Researcher: How does this starting nanobody sit on its target, a putative bacterial toxin-antitoxin system toxin of the PIN family?

Target: MKVIIDTNVLLSAAWKDKTPEEVVLWILSQDDWEWVVSEDILTEYREVIHREKFGLDSEILDRWETIIRELTTLIDINIDIEFPRDKRDAKFLACALISQADYFITGDKDFSEAKKIINTTVISVSAFKNLVIQK

Starting nanobody: QVQLQESGGGLVQAGGSLRLSCVASGRISSFRIMVWFRQAPGKERKFVAAILDDVTVYAESVKGRFTISRDNAKNTVHLQMNSLKPEDTAVYYCHSLDLNTIKKYWGKGTQVTVSS

Predicted structure:
Amino acid sequence: MKVIIDTNVLLSAAWKDKTPEEVVLWILSQDDWEWVVSEDILTEYREVIHREKFGLDSEILDRWETIIRELTTLIDINIDIEFPRDKRDAKFLACALISQADYFITGDKDFSEAKKIINTTVISVSAFKNLVIQK
Amino acid sequence: QVQLQESGGGLVQAGGSLRLSCVASGRISSFRIMVWFRQAPGKERKFVAAILDDVTVYAESVKGRFTISRDNAKNTVHLQMNSLKPEDTAVYYCHSLDLNTIKKYWGKGTQVTVSS
């Protein structure tokens, strides 16, 4: 199984929000699940978790830097996709297309607008916990 | 190099309790995910529980009955198993992912048998 995690879910996990942190721990603990990323996604992850306004502790930063560098599967993206609504969506769409990810995990606020990106199920972090982890 | 050794398995009546332990040899980083898996005869290996720091996750089939914990002073992870059912009969494996070295380790497993 392959999963893409939205940057806001990663940030929530780094803030120790209960559900995002549990979901990421579960994914990392499975031997048959892959957390897939692209270079552009990794760049966004690193930029966001290091923003001073979030004030993450240095030990927490070291943990998440190690996780995103070493425990993700890097996918080589060599396509240019324009997404009219949001340029940020383009990097996740490209990663989903090339990796054939099974899930894209987003924040709960985006769940009501969830759509299928070709073969990728877009799912909220709360729904992933309830429908995938707990079942 | 880390080696994992499980203990505490055995035969128990349904409704009973067991406490599994997994002792790690060698230096253990605070950045370590400890996981319990189980494998029933003729079945695929299945996730049971995991712990990183104070964050725990459980398979739905064991939630509320099993508790994962760790003792960093003894380099030990525990699985307290209460209200055991015959369906819990399996070989239980300790698994470790060290976030500093990115090395994965497996124990040899301990048999748990729950009789009616």

Modeller: The binder's CDR1 and CDR2 cover the target helix bearing L25, L28 and S29, while CDR3 lies against target I67, E70 and L71. Binder R45 and D53 form salt bridges with target D31 and R63, respectively. Numbering runs sequentially along each chain, without an antibody scheme. All structures and binding effects here are computed, not measured.

Researcher: Binder L52, in CDR2, rests on target L25. What is your verdict on L52->Y?

Modeller: Unfavourable; predicted binding goes down. Tyrosine keeps that contact and hydrogen-bonds to target R63, but binder D53 loses its salt bridge to that arginine, probably a poor trade.

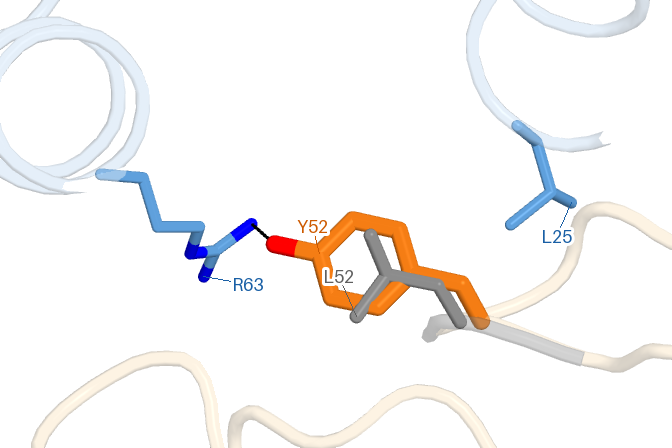
Binder L52->Y near target L25 and R63, with the old side chain gray, the new one orange and target residues blue. Here and below, any dashes link polar atoms that lie close in one sampled model; the text follows the consensus of the predictions, so the two can differ.

Researcher: I'm worried that L52->V, at that same contact, might wreck binding. Should I be?

Modeller: Yes, binding is predicted to worsen sharply. No reliable pose emerges, but valine may be too short to reach target L25.

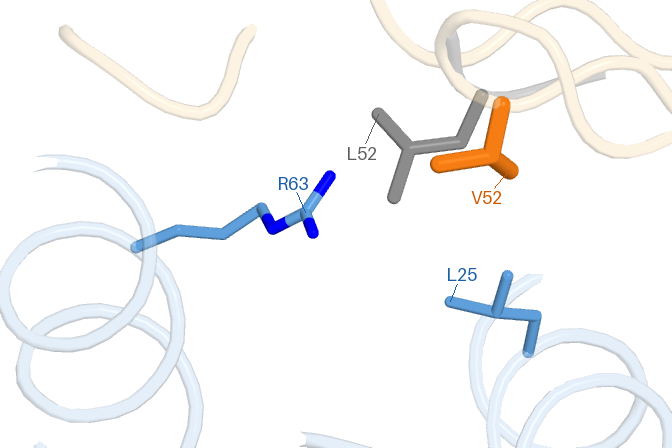
Binder L52->V near target L25 and R63.

Researcher: Binder I102, in CDR3, touches target E70 and L71. Does I102->Y reduce affinity?

Modeller: Yes, it reduces predicted affinity. Tyrosine hydrogen-bonds to target E70 but leaves L71, suggesting that the nonpolar contact is worth more.

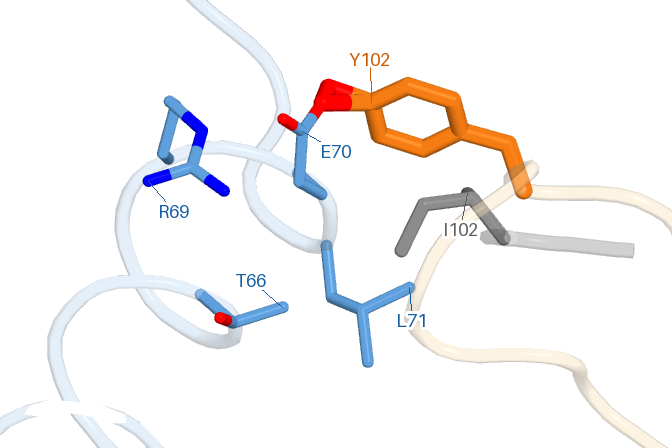
Binder I102->Y near target E70 and L71.

Researcher: Binder V55, in CDR2, lies against target E21 and L25. Would V55->D hurt binding?

Modeller: Yes, it's predicted to hurt badly. The design has no dependable pose, though a negative charge beside target E21 and E22 would plausibly be repelled.

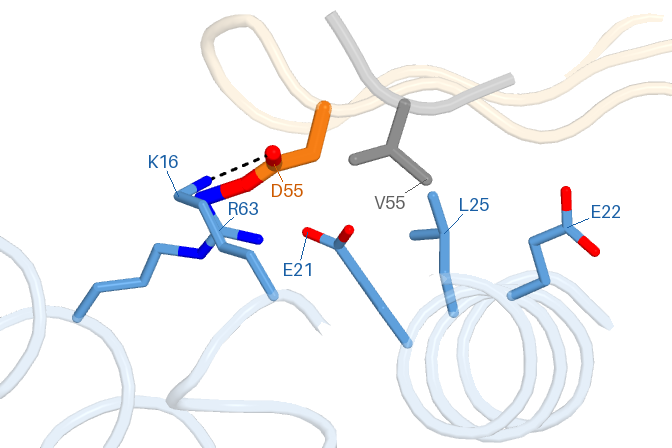
Binder V55->D near target E21, E22 and L25.

Researcher: Binder A50, in CDR2, only grazes target L25 and S29. Imagine a design differing from the running best only by A50->L. How would it compare?

Modeller: Its expected affinity is far lower. Its placement is uncertain; there may be no room for leucine so near the target helix.

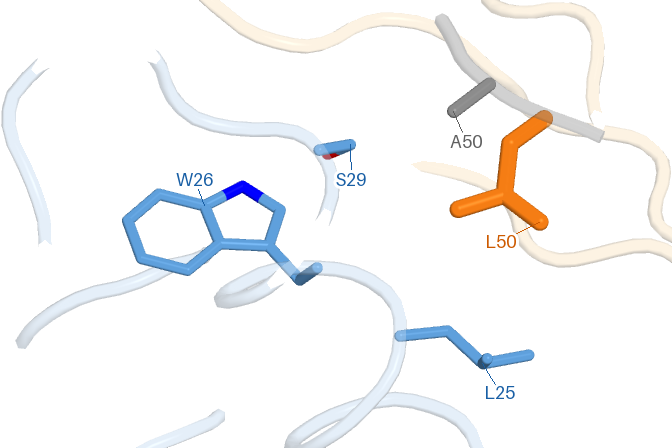
Binder A50->L near target L25, W26 and S29.

Researcher: Binder L99, in CDR3, meets target I67 and L71. Is L99->Y a help, a hindrance or neither?

Modeller: A predicted hindrance. There is no trustworthy pose to explain it, but the larger, polar-tipped ring may fit this aliphatic patch poorly.

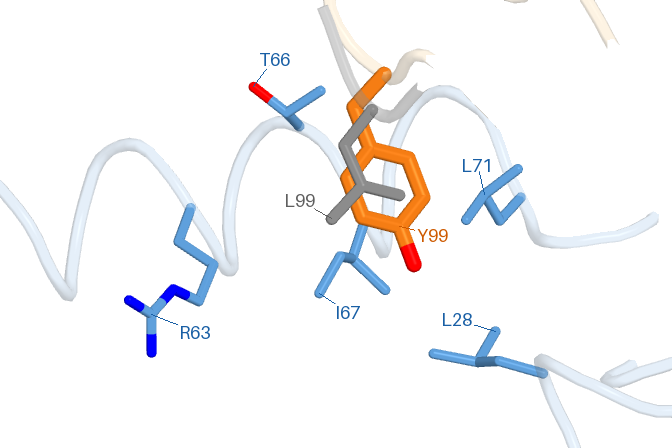
Binder L99->Y near target I67 and L71.

Researcher: Binder V57, in CDR2, sits against target E22 and L25. How would you judge V57->L?

Modeller: Very unfavourable; computed binding drops steeply. The binder finds no settled position. Both side chains are hydrophobic, so length or shape is the likely problem.

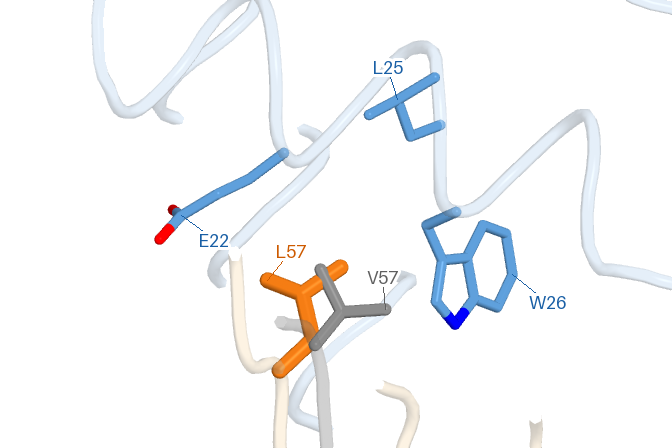
Binder V57->L near target E22, L25 and W26.

Researcher: Binder K104, in CDR3, makes no consistent target contact. Should I worry about K104->R?

Modeller: No, it is predicted to enhance binding, and this design becomes the running best. Arginine hydrogen-bonds to the backbone of target L28 and Q30 and rests against D31, although binder F47 loses touch with target Q30. The flat guanidinium group probably bridges backbone oxygens more readily than lysine's single amine.

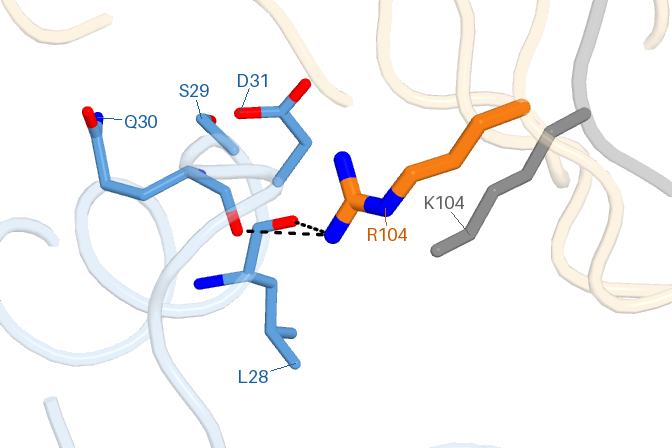
Binder K104->R near target L28, Q30 and D31.

Researcher: Binder V35, in CDR1, touches target S29. Does V35->L lower affinity?

Modeller: Yes, modelled affinity falls greatly. Without a credible pose, I can only infer that the longer side chain crowds the target helix.

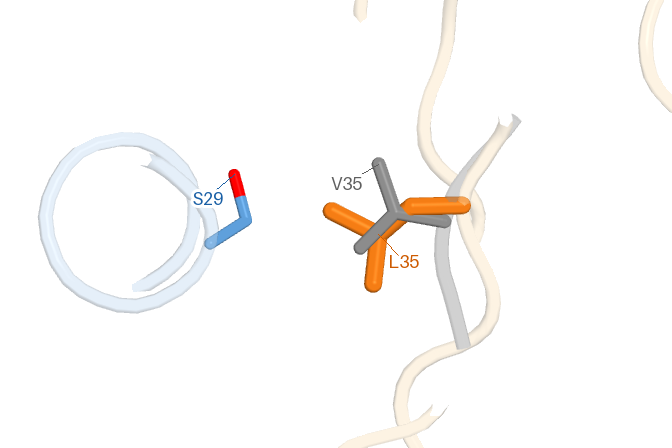
Binder V35->L near target S29.

Researcher: Binder F31, in CDR1, touches target D62 and R63 in the starting design but has no stable contact in the running best. Would F31->W hurt?

Modeller: No, it's predicted to help, and it joins K104->R in the running best. Tryptophan lies across target D62, R63 and T66, its larger ring presumably spanning more of that helix.

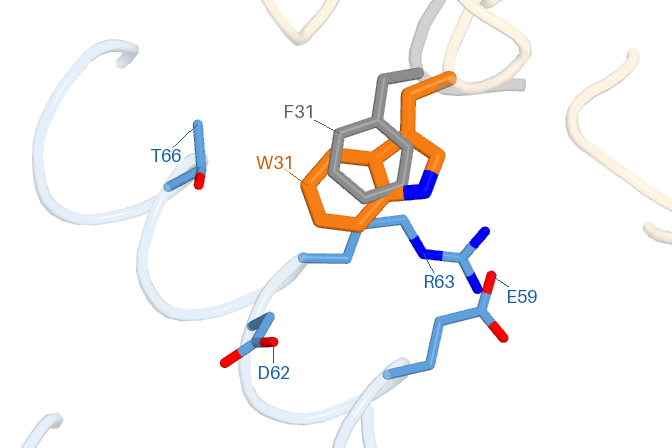
Binder F31->W near target D62, R63 and T66.

Researcher: Binder L99 now contacts target R63 and I67. How would a design differing only by L99->K compare?

Modeller: It has lower predicted affinity than the running best. Lysine touches target T66 instead, and binder W31 loses target D62 and R63. A positive charge probably suits neither the hydrophobic isoleucine nor the nearby arginine.

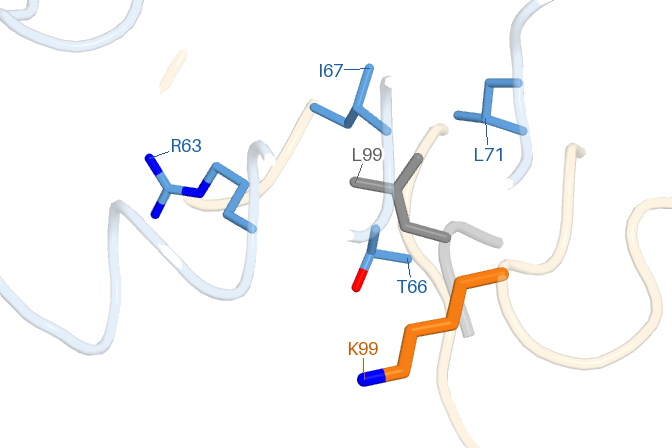
Binder L99->K near target R63, T66 and I67.

Researcher: Binder D53, in CDR2, forms a salt bridge with target R63. Does D53->E help, hinder or neither?

Modeller: Neither, really, in the prediction. The bridge survives, though binder W31 loses target D62. The charge pairing seems to tolerate either length.

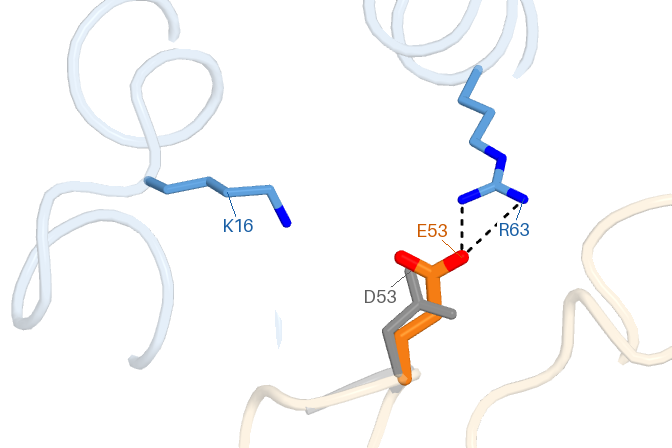
Binder D53->E near target K16 and R63.

Researcher: Binder I33, in CDR1, nestles against target L25 and L28. What verdict does I33->T get?

Modeller: Strongly unfavourable; predicted binding goes far down. No clear pose results, but smaller, polar threonine would likely cover those two leucines poorly.

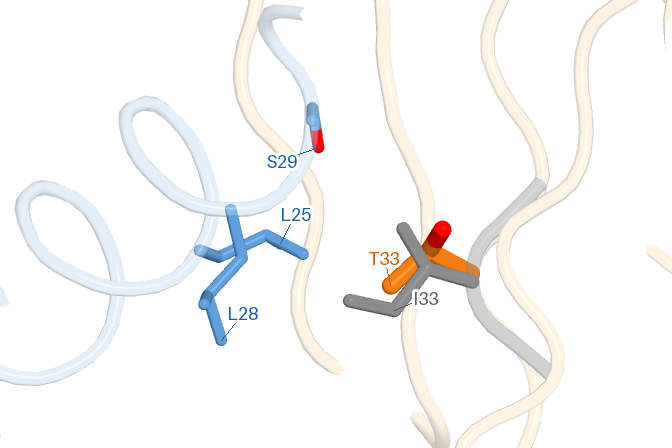
Binder I33->T near target L25, L28 and S29.

Researcher: Binder W31 spans target D62, R63 and T66. Is there reason to worry about W31->Y?

Modeller: No, it seems to leave predicted binding alone, and the running best keeps tryptophan. Tyrosine touches only target R63, so breadth of contact alone doesn't explain what this position prefers.

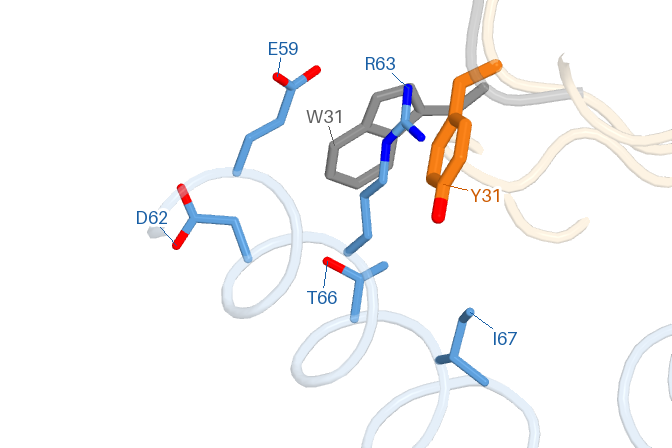
Binder W31->Y near target D62, R63 and T66.

Researcher: Binder V55 still rests on target E21 and L25. Does V55->R reduce affinity?

Modeller: No, it raises predicted affinity and is carried into the running best. Arginine keeps both contacts, forms a salt bridge with target E21, touches K18 and hydrogen-bonds to the K16 backbone. Target K16 switches its salt bridge from binder D54 to D53, while binder E60 loses a hydrogen bond to target Q134 and binder W106 leaves target D31. Complementary charge probably explains the gain, which also fits aspartate's result here.

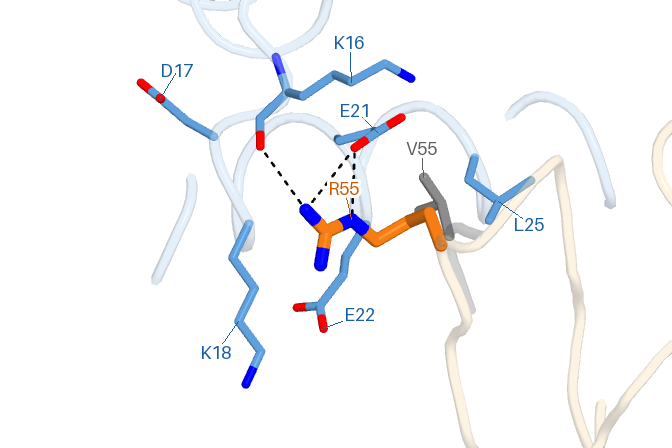
Binder V55->R near target K16, K18, E21 and L25.

Researcher: Binder R104 hydrogen-bonds to the target backbone at L28 and Q30 and touches D31. Would R104->I hurt?

Modeller: Yes, it's predicted to hurt severely, so arginine stays. The pose is unresolved, but isoleucine's side chain cannot make those hydrogen bonds. It also lacks the positive charge that both lysine and arginine offer near target D31, which may add to the loss.

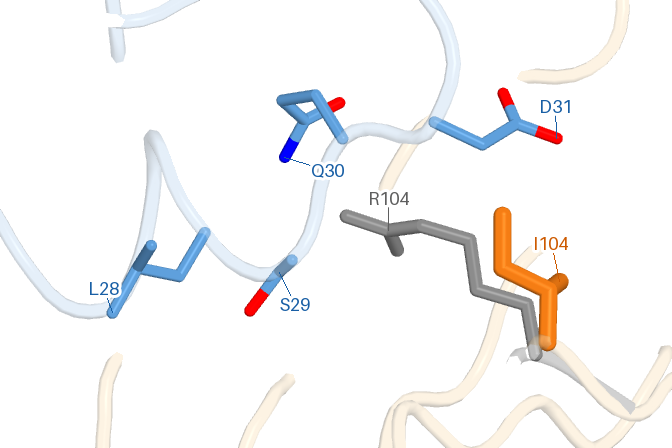
Binder R104->I, laid onto the earlier design's pose, near target L28, Q30 and D31.

Researcher: Which design is best overall?

Modeller: The one carrying F31->W+V55->R+K104->R. Its predicted binding is far better than the starting design's, and its interface is modelled with confidence.

Final nanobody: QVQLQESGGGLVQAGGSLRLSCVASGRISSWRIMVWFRQAPGKERKFVAAILDDRTVYAESVKGRFTISRDNAKNTVHLQMNSLKPEDTAVYYCHSLDLNTIKRYWGKGTQVTVSS

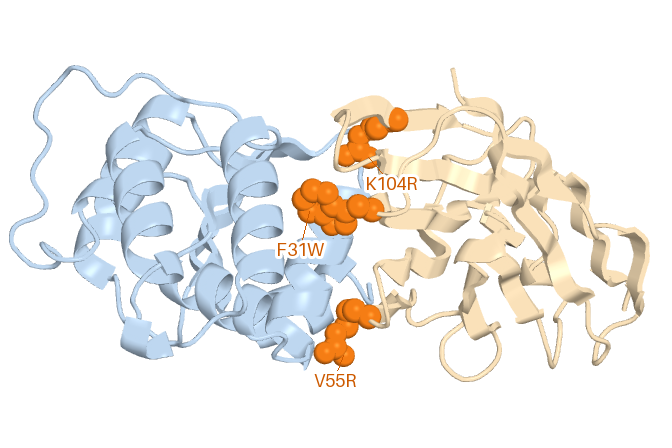
The whole final complex, with the target pale blue, the binder pale orange and the side chains that differ from the start as orange spheres.

Researcher: What does this target want from a binder?

Modeller: The predictions favour a closely fitted nonpolar centre, with binder I33, V35, A50, L52 and V57 against the target helix around L25 to S29. They also favour aliphatic side chains at binder 99 and 102, facing target I67 and L71.

The predicted gains lie around that centre: arginine at binder 55 for target E21, arginine at binder 104 for the target backbone at L28 and Q30, and tryptophan at binder 31 against target R63, where tyrosine does about as well. Either acidic residue at binder 53 can pair with target R63.

The predictions argue against enlarging binder 35, 50 or 57 to leucine, shortening 52 to valine, or making 33 smaller and polar. They also disfavour tyrosine at binder 52, 99 or 102, lysine at 99, aspartate at 55 and isoleucine at 104. Overall, they favour substitutions that preserve the central fit and reach additional partners at its edge.